A binder for this site on a TerD domain-containing protein faced a mixed chemical problem: covering nonpolar strand and helix residues while accommodating the charged side chains around them. Every structure and binding outcome described here was computed, not measured.

Target sequence: MNGLSKGIHKVEIALRWDPNPAGQPPVDLDIVAATYPAGDPYGDPSYVVHFDSRSPDGTIYLDRDSRDGKGFGFDEVMTLELNRLDARYGRVVAGVVIQQRSVRRTFADVPRPGLRIREGYTELAQDDFAGVLGATAASVAEFVRDAAGVWEFRGGVLGFDGDPATFTGSMGALRRP

Starting binder: QREPFSEEELEAMRAILEMIREILERNAGSTSEESEERNRILYQLLFVLSWRYKSEKREYEERQEEREEEEQR

Folding the sequences together gives this model.
Amino acid sequence: MNGLSKGIHKVEIALRWDPNPAGQPPVDLDIVAATYPAGDPYGDPSYVVHFDSRSPDGTIYLDRDSRDGKGFGFDEVMTLELNRLDARYGRVVAGVVIQQRSVRRTFADVPRPGLRIREGYTELAQDDFAGVLGATAASVAEFVRDAAGVWEFRGGVLGFDGDPATFTGSMGALRRP
Amino acid sequence: QREPFSEEELEAMRAILEMIREILERNAGSTSEESEERNRILYQLLFVLSWRYKSEKREYEERQEEREEEEQR
Repeated sequence: MNGLSKGIHKVEIALRWDPNPAGQPPVDLDIVAATYPAGDPYGDPSYVVHFDSRSPDGTIYLDRDSRDGKGFGFDEVMTLELNRLDARYGRVVAGVVIQQRSVRRTFADVPRPGLRIREGYTELAQDDFAGVLGATAASVAEFVRDAAGVWEFRGGVLGFDGDPATFTGSMGALRRP
Repeated sequence: QREPFSEEELEAMRAILEMIREILERNAGSTSEESEERNRILYQLLFVLSWRYKSEKREYEERQEEREEEEQR
């Protein structure tokens, strides 16, 4: 493990996958994020961000909306402006969830999934979800602010196999060093 | 049962989602125990219903495109 990176300011989490063949039900993935209070960073989230839930101060947002993986390049991009995040929040966890319909779907069912986490031109992480093929959702990133206000990135893709409806409240508990 | 949503049902769902978002926005950052539990439930509900709405709207739009193609034959 290399040493901790210096402070993180603005991060892009990008997600892509291939479309299913024509005539088959599409696979739909979403990036989600939760923020946590600085005074209780491992408790309940303060708020949750996804395609239909905005951050209160506009510091965490999605740039693209996925329609079953048919876009060029990345299908979804979430931006985290950590340098602007209010001091009351001390931790952010991001995850990816697979939309469930009548048939249970896991990352094994997603054609060529890809994840890239960057700050500017510096790549912080990349992943193809091969380690979580049996999961319906995965935690993909953690950002923690220290006492000096400096944000640290913690990578690793950790699988979740509970009810996807509970993922945004549970994903923070999946993170381990 | 997989009954497709009508345009009226889609609008009703959109209105419910907007109401939930307004409640969450109004209460952002609240620290009371009751408010935190309510918000946790509402975030879960918002997520599930938003997925359902997204899926039903896509299917509705696909049905309209198919109907328009058939009418042009």

The binder's second helix laid Tyr43, Phe47 and Trp51 against the site, and its Lys54 paired with target aspartates. From the first helix, Arg21 reached target Asp52. Each trial edited the best design so far, called the reference.

In trial 1, the R40L and Q44I variant outperformed the starting design in predicted binding and became the reference. On the second helix, Leu40 traded arginine's salt bridge to target Asp44 for packing against Asp44 and Pro45. Binder Gln44 had rested on target Thr166, whereas Ile44 only grazed Thr168. Binder Phe47 also gained target Pro164 and Phe167, so broader nonpolar contact may explain the pair's benefit.

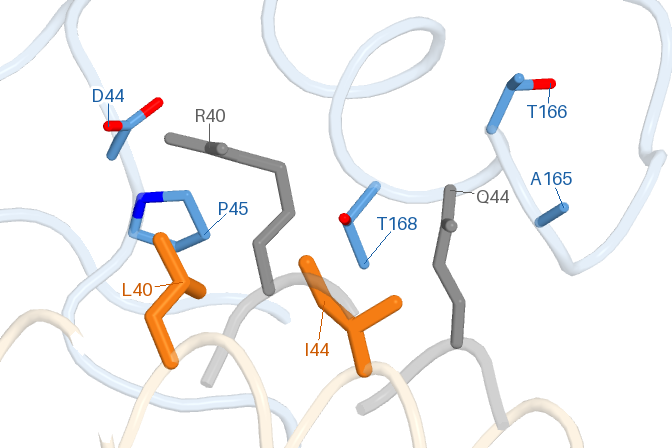
R40L and Q44I are shown with old side chains in gray, new ones in orange, and target Asp44, Pro45, Thr166 and Thr168 in blue. Only one of the repeated predictions is pictured each time, with dashes for its possible hydrogen bonds; a bond that most other predictions lack is treated as absent in the text.

With L17W and S30A, trial 2 gave the target a far looser predicted partner. Leu17, on the binder's first helix, had only brushed target Asp52, and loop residue Ser30 had no steady contact. The variant could not be placed reliably, and the old contacts did not explain why.

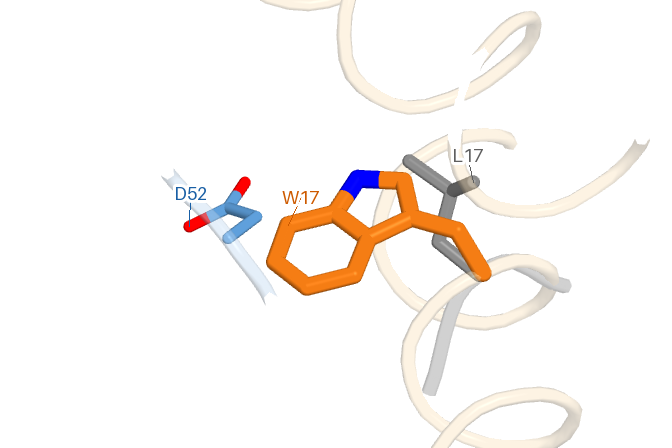
L17W is shown beside target Asp52.

Following R21E and R58F in trial 3, computed affinity decreased. Binder Glu21 put a negative charge beside target Asp52, where arginine had formed a salt bridge. On the second helix, Phe58 kept contact with target Pro26 and replaced a like-charge approach to Arg101 with packing. The charge reversal plausibly outweighed that relief.

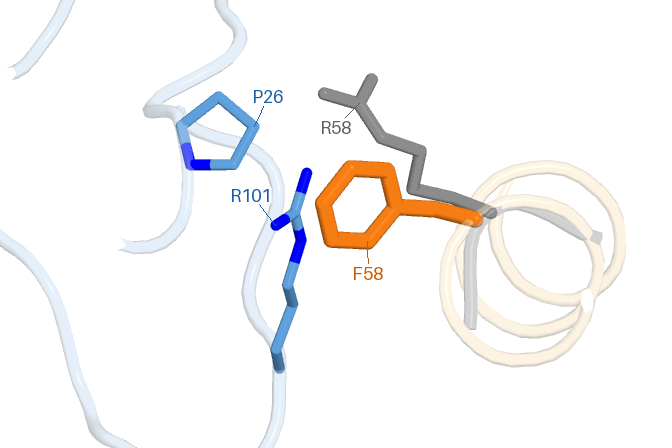
R58F is shown with target Pro26 and Arg101.

With L46K and R58I in trial 4, predicted binding went down sharply. Binder Leu46 had lain against target Ser53, and Arg58 against Pro26. No dependable binding geometry emerged, though a lysine at 46 may have been costly to shield from water.

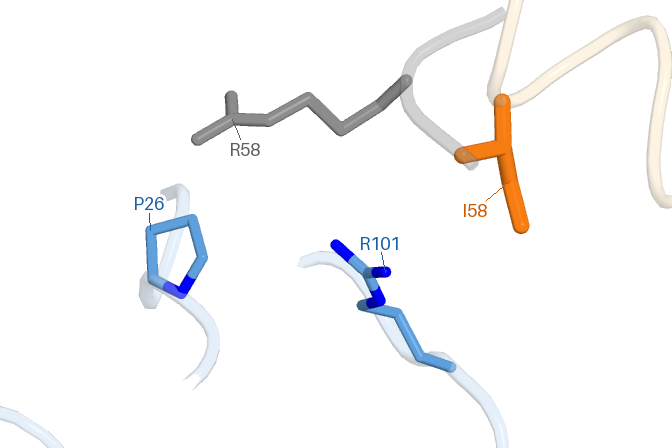
R58I is overlaid on the reference pose, near target Pro26 and Arg101.

Trial 5, L40M with E59W, brought a predicted affinity loss. Binder Met40 still touched target Asp44 but lost Pro45, while Trp59 found no steady partner where glutamate had skimmed target Arg101. Branched leucine may have fitted better, and the large indole apparently added nothing to the interface.

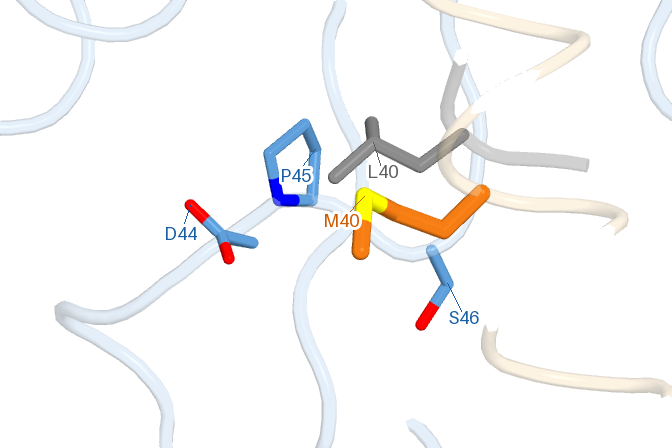
L40M is shown with target Asp44, Pro45 and Ser46.

The R21N and V48N variant of trial 6 fell far short of the reference in modelled binding. The edits removed the charge that paired with target Asp52 and a nonpolar group that met target Pro164. Either could have mattered, but the variant's placement was too uncertain to tell.

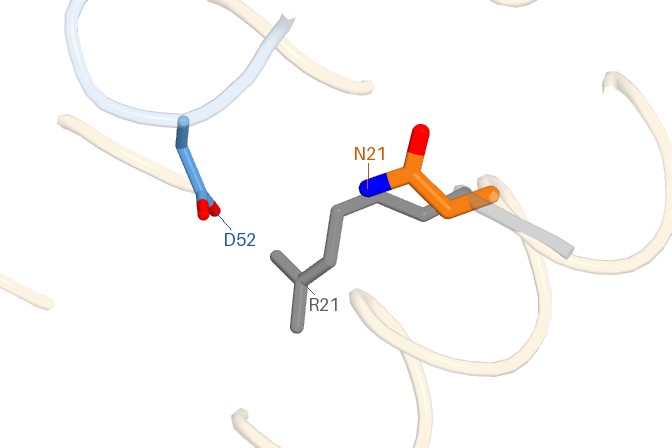
R21N is overlaid on the reference pose, beside target Asp52.

With V48A and W51F, trial 7 offered the target a tighter predicted partner, and both edits were carried forward. Binder Ala48 gave up target Pro164 and only grazed Ala165. Binder Phe51 kept tryptophan's contacts, including the backbone hydrogen bond to target Gln99, and added Gln100 and Ala165. Binder Phe47 shifted from target Val32, Pro164 and Phe167 to Ala165 and Thr168, while binder Ser55 hydrogen-bonded to the backbone of target Gln100. Two smaller side chains may have let the helix settle more favorably.

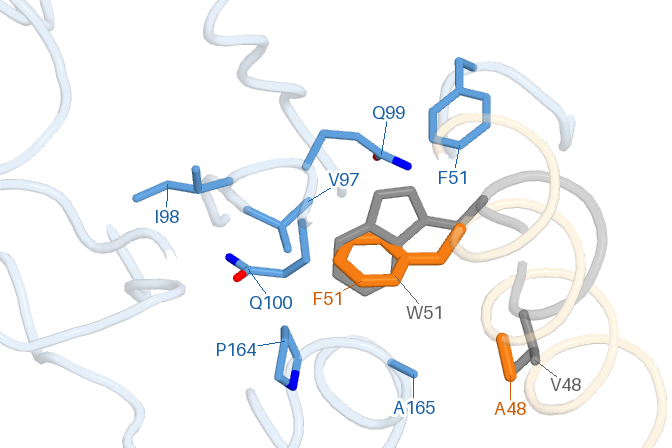
W51F and V48A are shown with target Val97, Gln99, Gln100, Pro164 and Ala165.

After F47E and S55E in trial 8, expected affinity decreased greatly, and no trustworthy pose remained. Binder Phe47 had covered target His50, Val97, Ala165 and Thr168, a largely nonpolar patch that probably suited a carboxylate poorly. The second edit replaced the serine that had bonded to target Gln100.

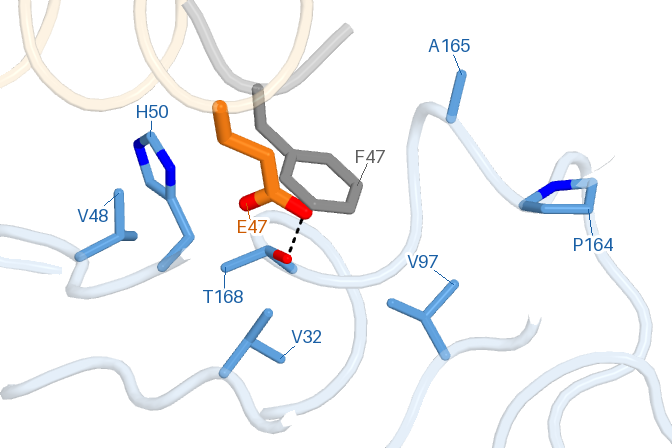
F47E is shown with target His50, Val97, Ala165 and Thr168.

With F51Y and K54Y in trial 9, predicted binding dropped steeply. Binder Tyr51 made hydrogen bonds to the target backbone at Ile98 and Gln100. Binder Tyr54 bonded to target Asp52, but lysine's salt bridges to Asp28 and Asp30 were gone. The new hydrogen bonds may not have repaid the lost charge pairing or the cost of burying a hydroxyl.

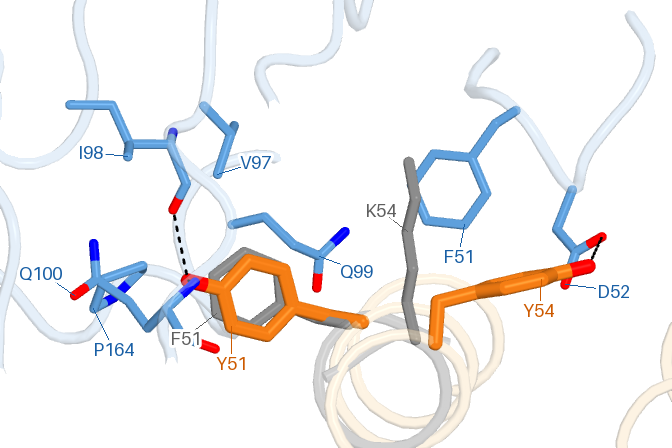
F51Y and K54Y are shown with target Phe51, Asp52, Ile98 and Gln100.

Trial 10, S55G with E62N, led to a loss of computed affinity. Binder Gly55 lacked the hydrogen bond to target Gln100, and Asn62 lacked glutamate's salt bridge to target Arg101. Both losses could have contributed, as could glycine's tendency to destabilize helices.

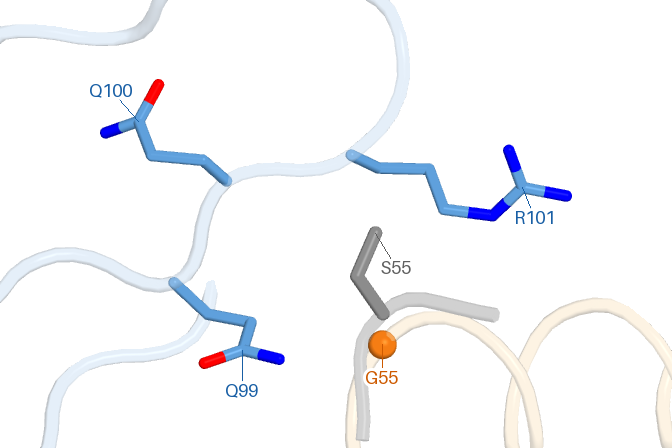
S55G is shown with target Gln99, Gln100 and Arg101.

In trial 11, the R21K and E59D variant surpassed the reference in predicted binding and replaced it. Binder Lys21 preserved the salt bridge to target Asp52, and binder Arg14 added another, although binder Glu18 also drew near that acid. Asp59 formed a salt bridge with target Arg101, which the longer glutamate had scarcely touched. Better charge pairing seemed to offset binder Phe51 losing target Ile98, Gln100 and Pro164.

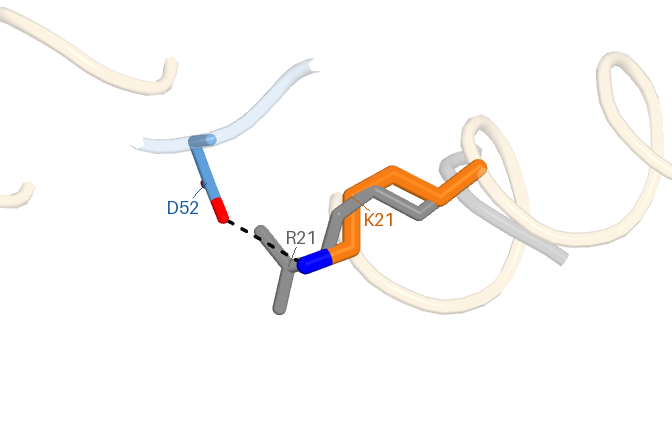
R21K is shown beside target Asp52.

With Y43H and S55G in trial 12, the binder was predicted to be a much looser partner. Binder His43 retained tyrosine's contacts with target Tyr47 and Val48, and Ser55 had only brushed the target in this reference. Elsewhere, binder Leu46 lost target Ser53, and binder Phe47 lost target Phe167. A smaller ring and a more flexible helix were possible causes, but the contacts hardly explained so large a drop.

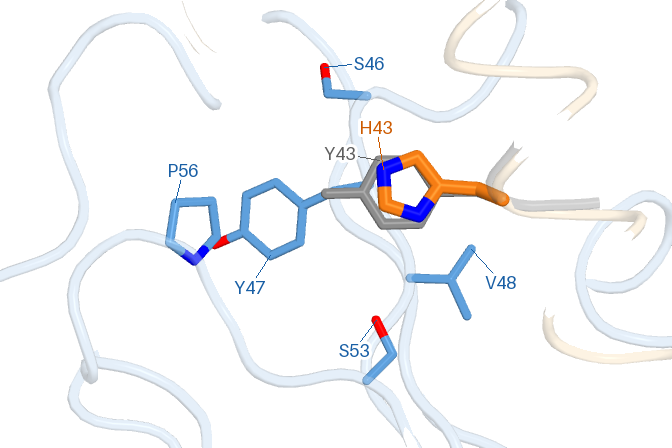
Y43H is shown with target Tyr47, Val48 and Ser53.

Following F47Y and F51T in trial 13, modelled affinity decreased severely. Binder Tyr47 gained a hydrogen bond to target Asp30 but left Ala165 and Phe167. Binder Thr51 kept target Phe51 and Gln99 while losing Asp30, His50 and Val97, and the bridge from binder Arg14 disappeared. A polar contact apparently could not replace the lost packing.

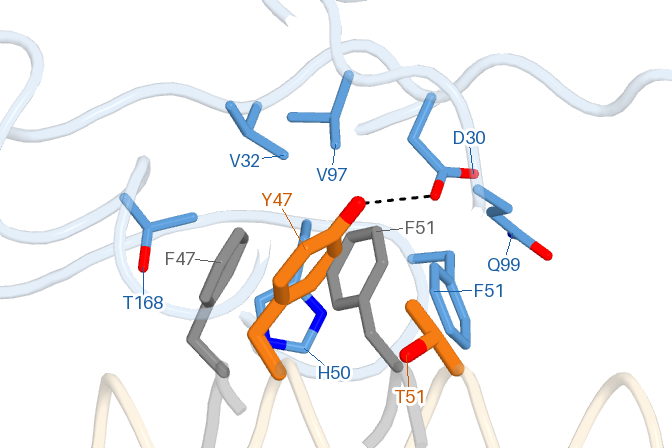
F47Y and F51T are shown with target Asp30, His50, Phe51, Val97 and Gln99.

With F51V and D59P in trial 14, expected binding went far down. Binder Val51 lost the same contacts as threonine, suggesting that filling this space took size as well as hydrophobicity. However, Pro59 may also have distorted the helix, and binder positions 59 and 62 both lost their salt bridges to target Arg101.

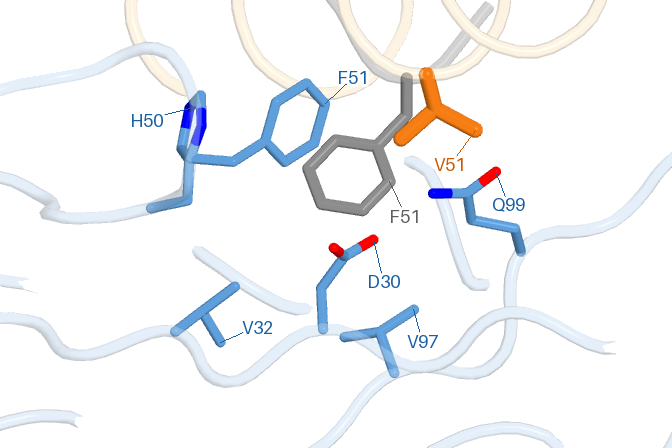
F51V is shown with target Asp30, His50, Phe51, Val97 and Gln99.

Trial 15, Y43W with R58K, yielded a predicted affinity loss. Binder Trp43 hydrogen-bonded to the backbone of target Ser46 and kept Tyr47, but gave up Val48. Binder Lys58 still lay against target Arg101, while binder Phe47 lost target Phe167. The larger ring may have fitted the strand less well.

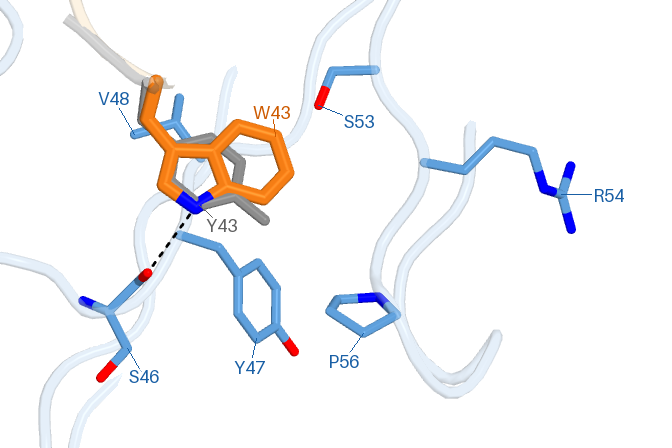
Y43W is shown with target Ser46, Tyr47 and Val48.

The best design was therefore that of trial 11, which carried R21K, R40L, Q44I, V48A, W51F and E59D. It was predicted to bind far better than the start, with a confidently modelled interface.

Final binder: QREPFSEEELEAMRAILEMIKEILERNAGSTSEESEERNLILYILLFALSFRYKSEKRDYEERQEEREEEEQR

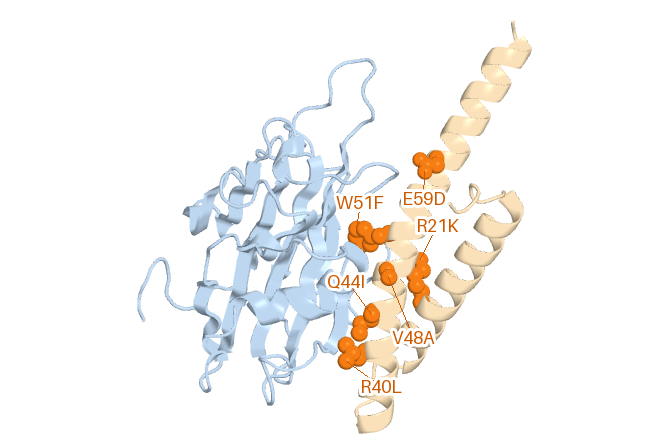
The final complex is shown with the target in pale blue, the binder in pale orange, and side chains that differ from the start as orange spheres.

Because edits came in pairs, preferences at single positions remained inferences. The predictions favored an aromatic core on the binder's second helix: Tyr43 over target Tyr47 and Val48, and phenylalanines at 47 and 51 around target His50 and Val97. Beside that core, they favored nonpolar binder residues at 40, 44 and 46, a small alanine at 48, and serine at 55.

Around the edges, the predictions favored complementary charges: binder Arg14 and Lys21 for target Asp52, binder Lys54 for target Asp28 and Asp30, and binder Asp59 and Glu62 for target Arg101. They disfavored binders that lost the positive charge at 21 or 54, placed charge at 46 or 47, resized the ring at 43, removed the ring at 51, or put glycine or proline into the binding helix.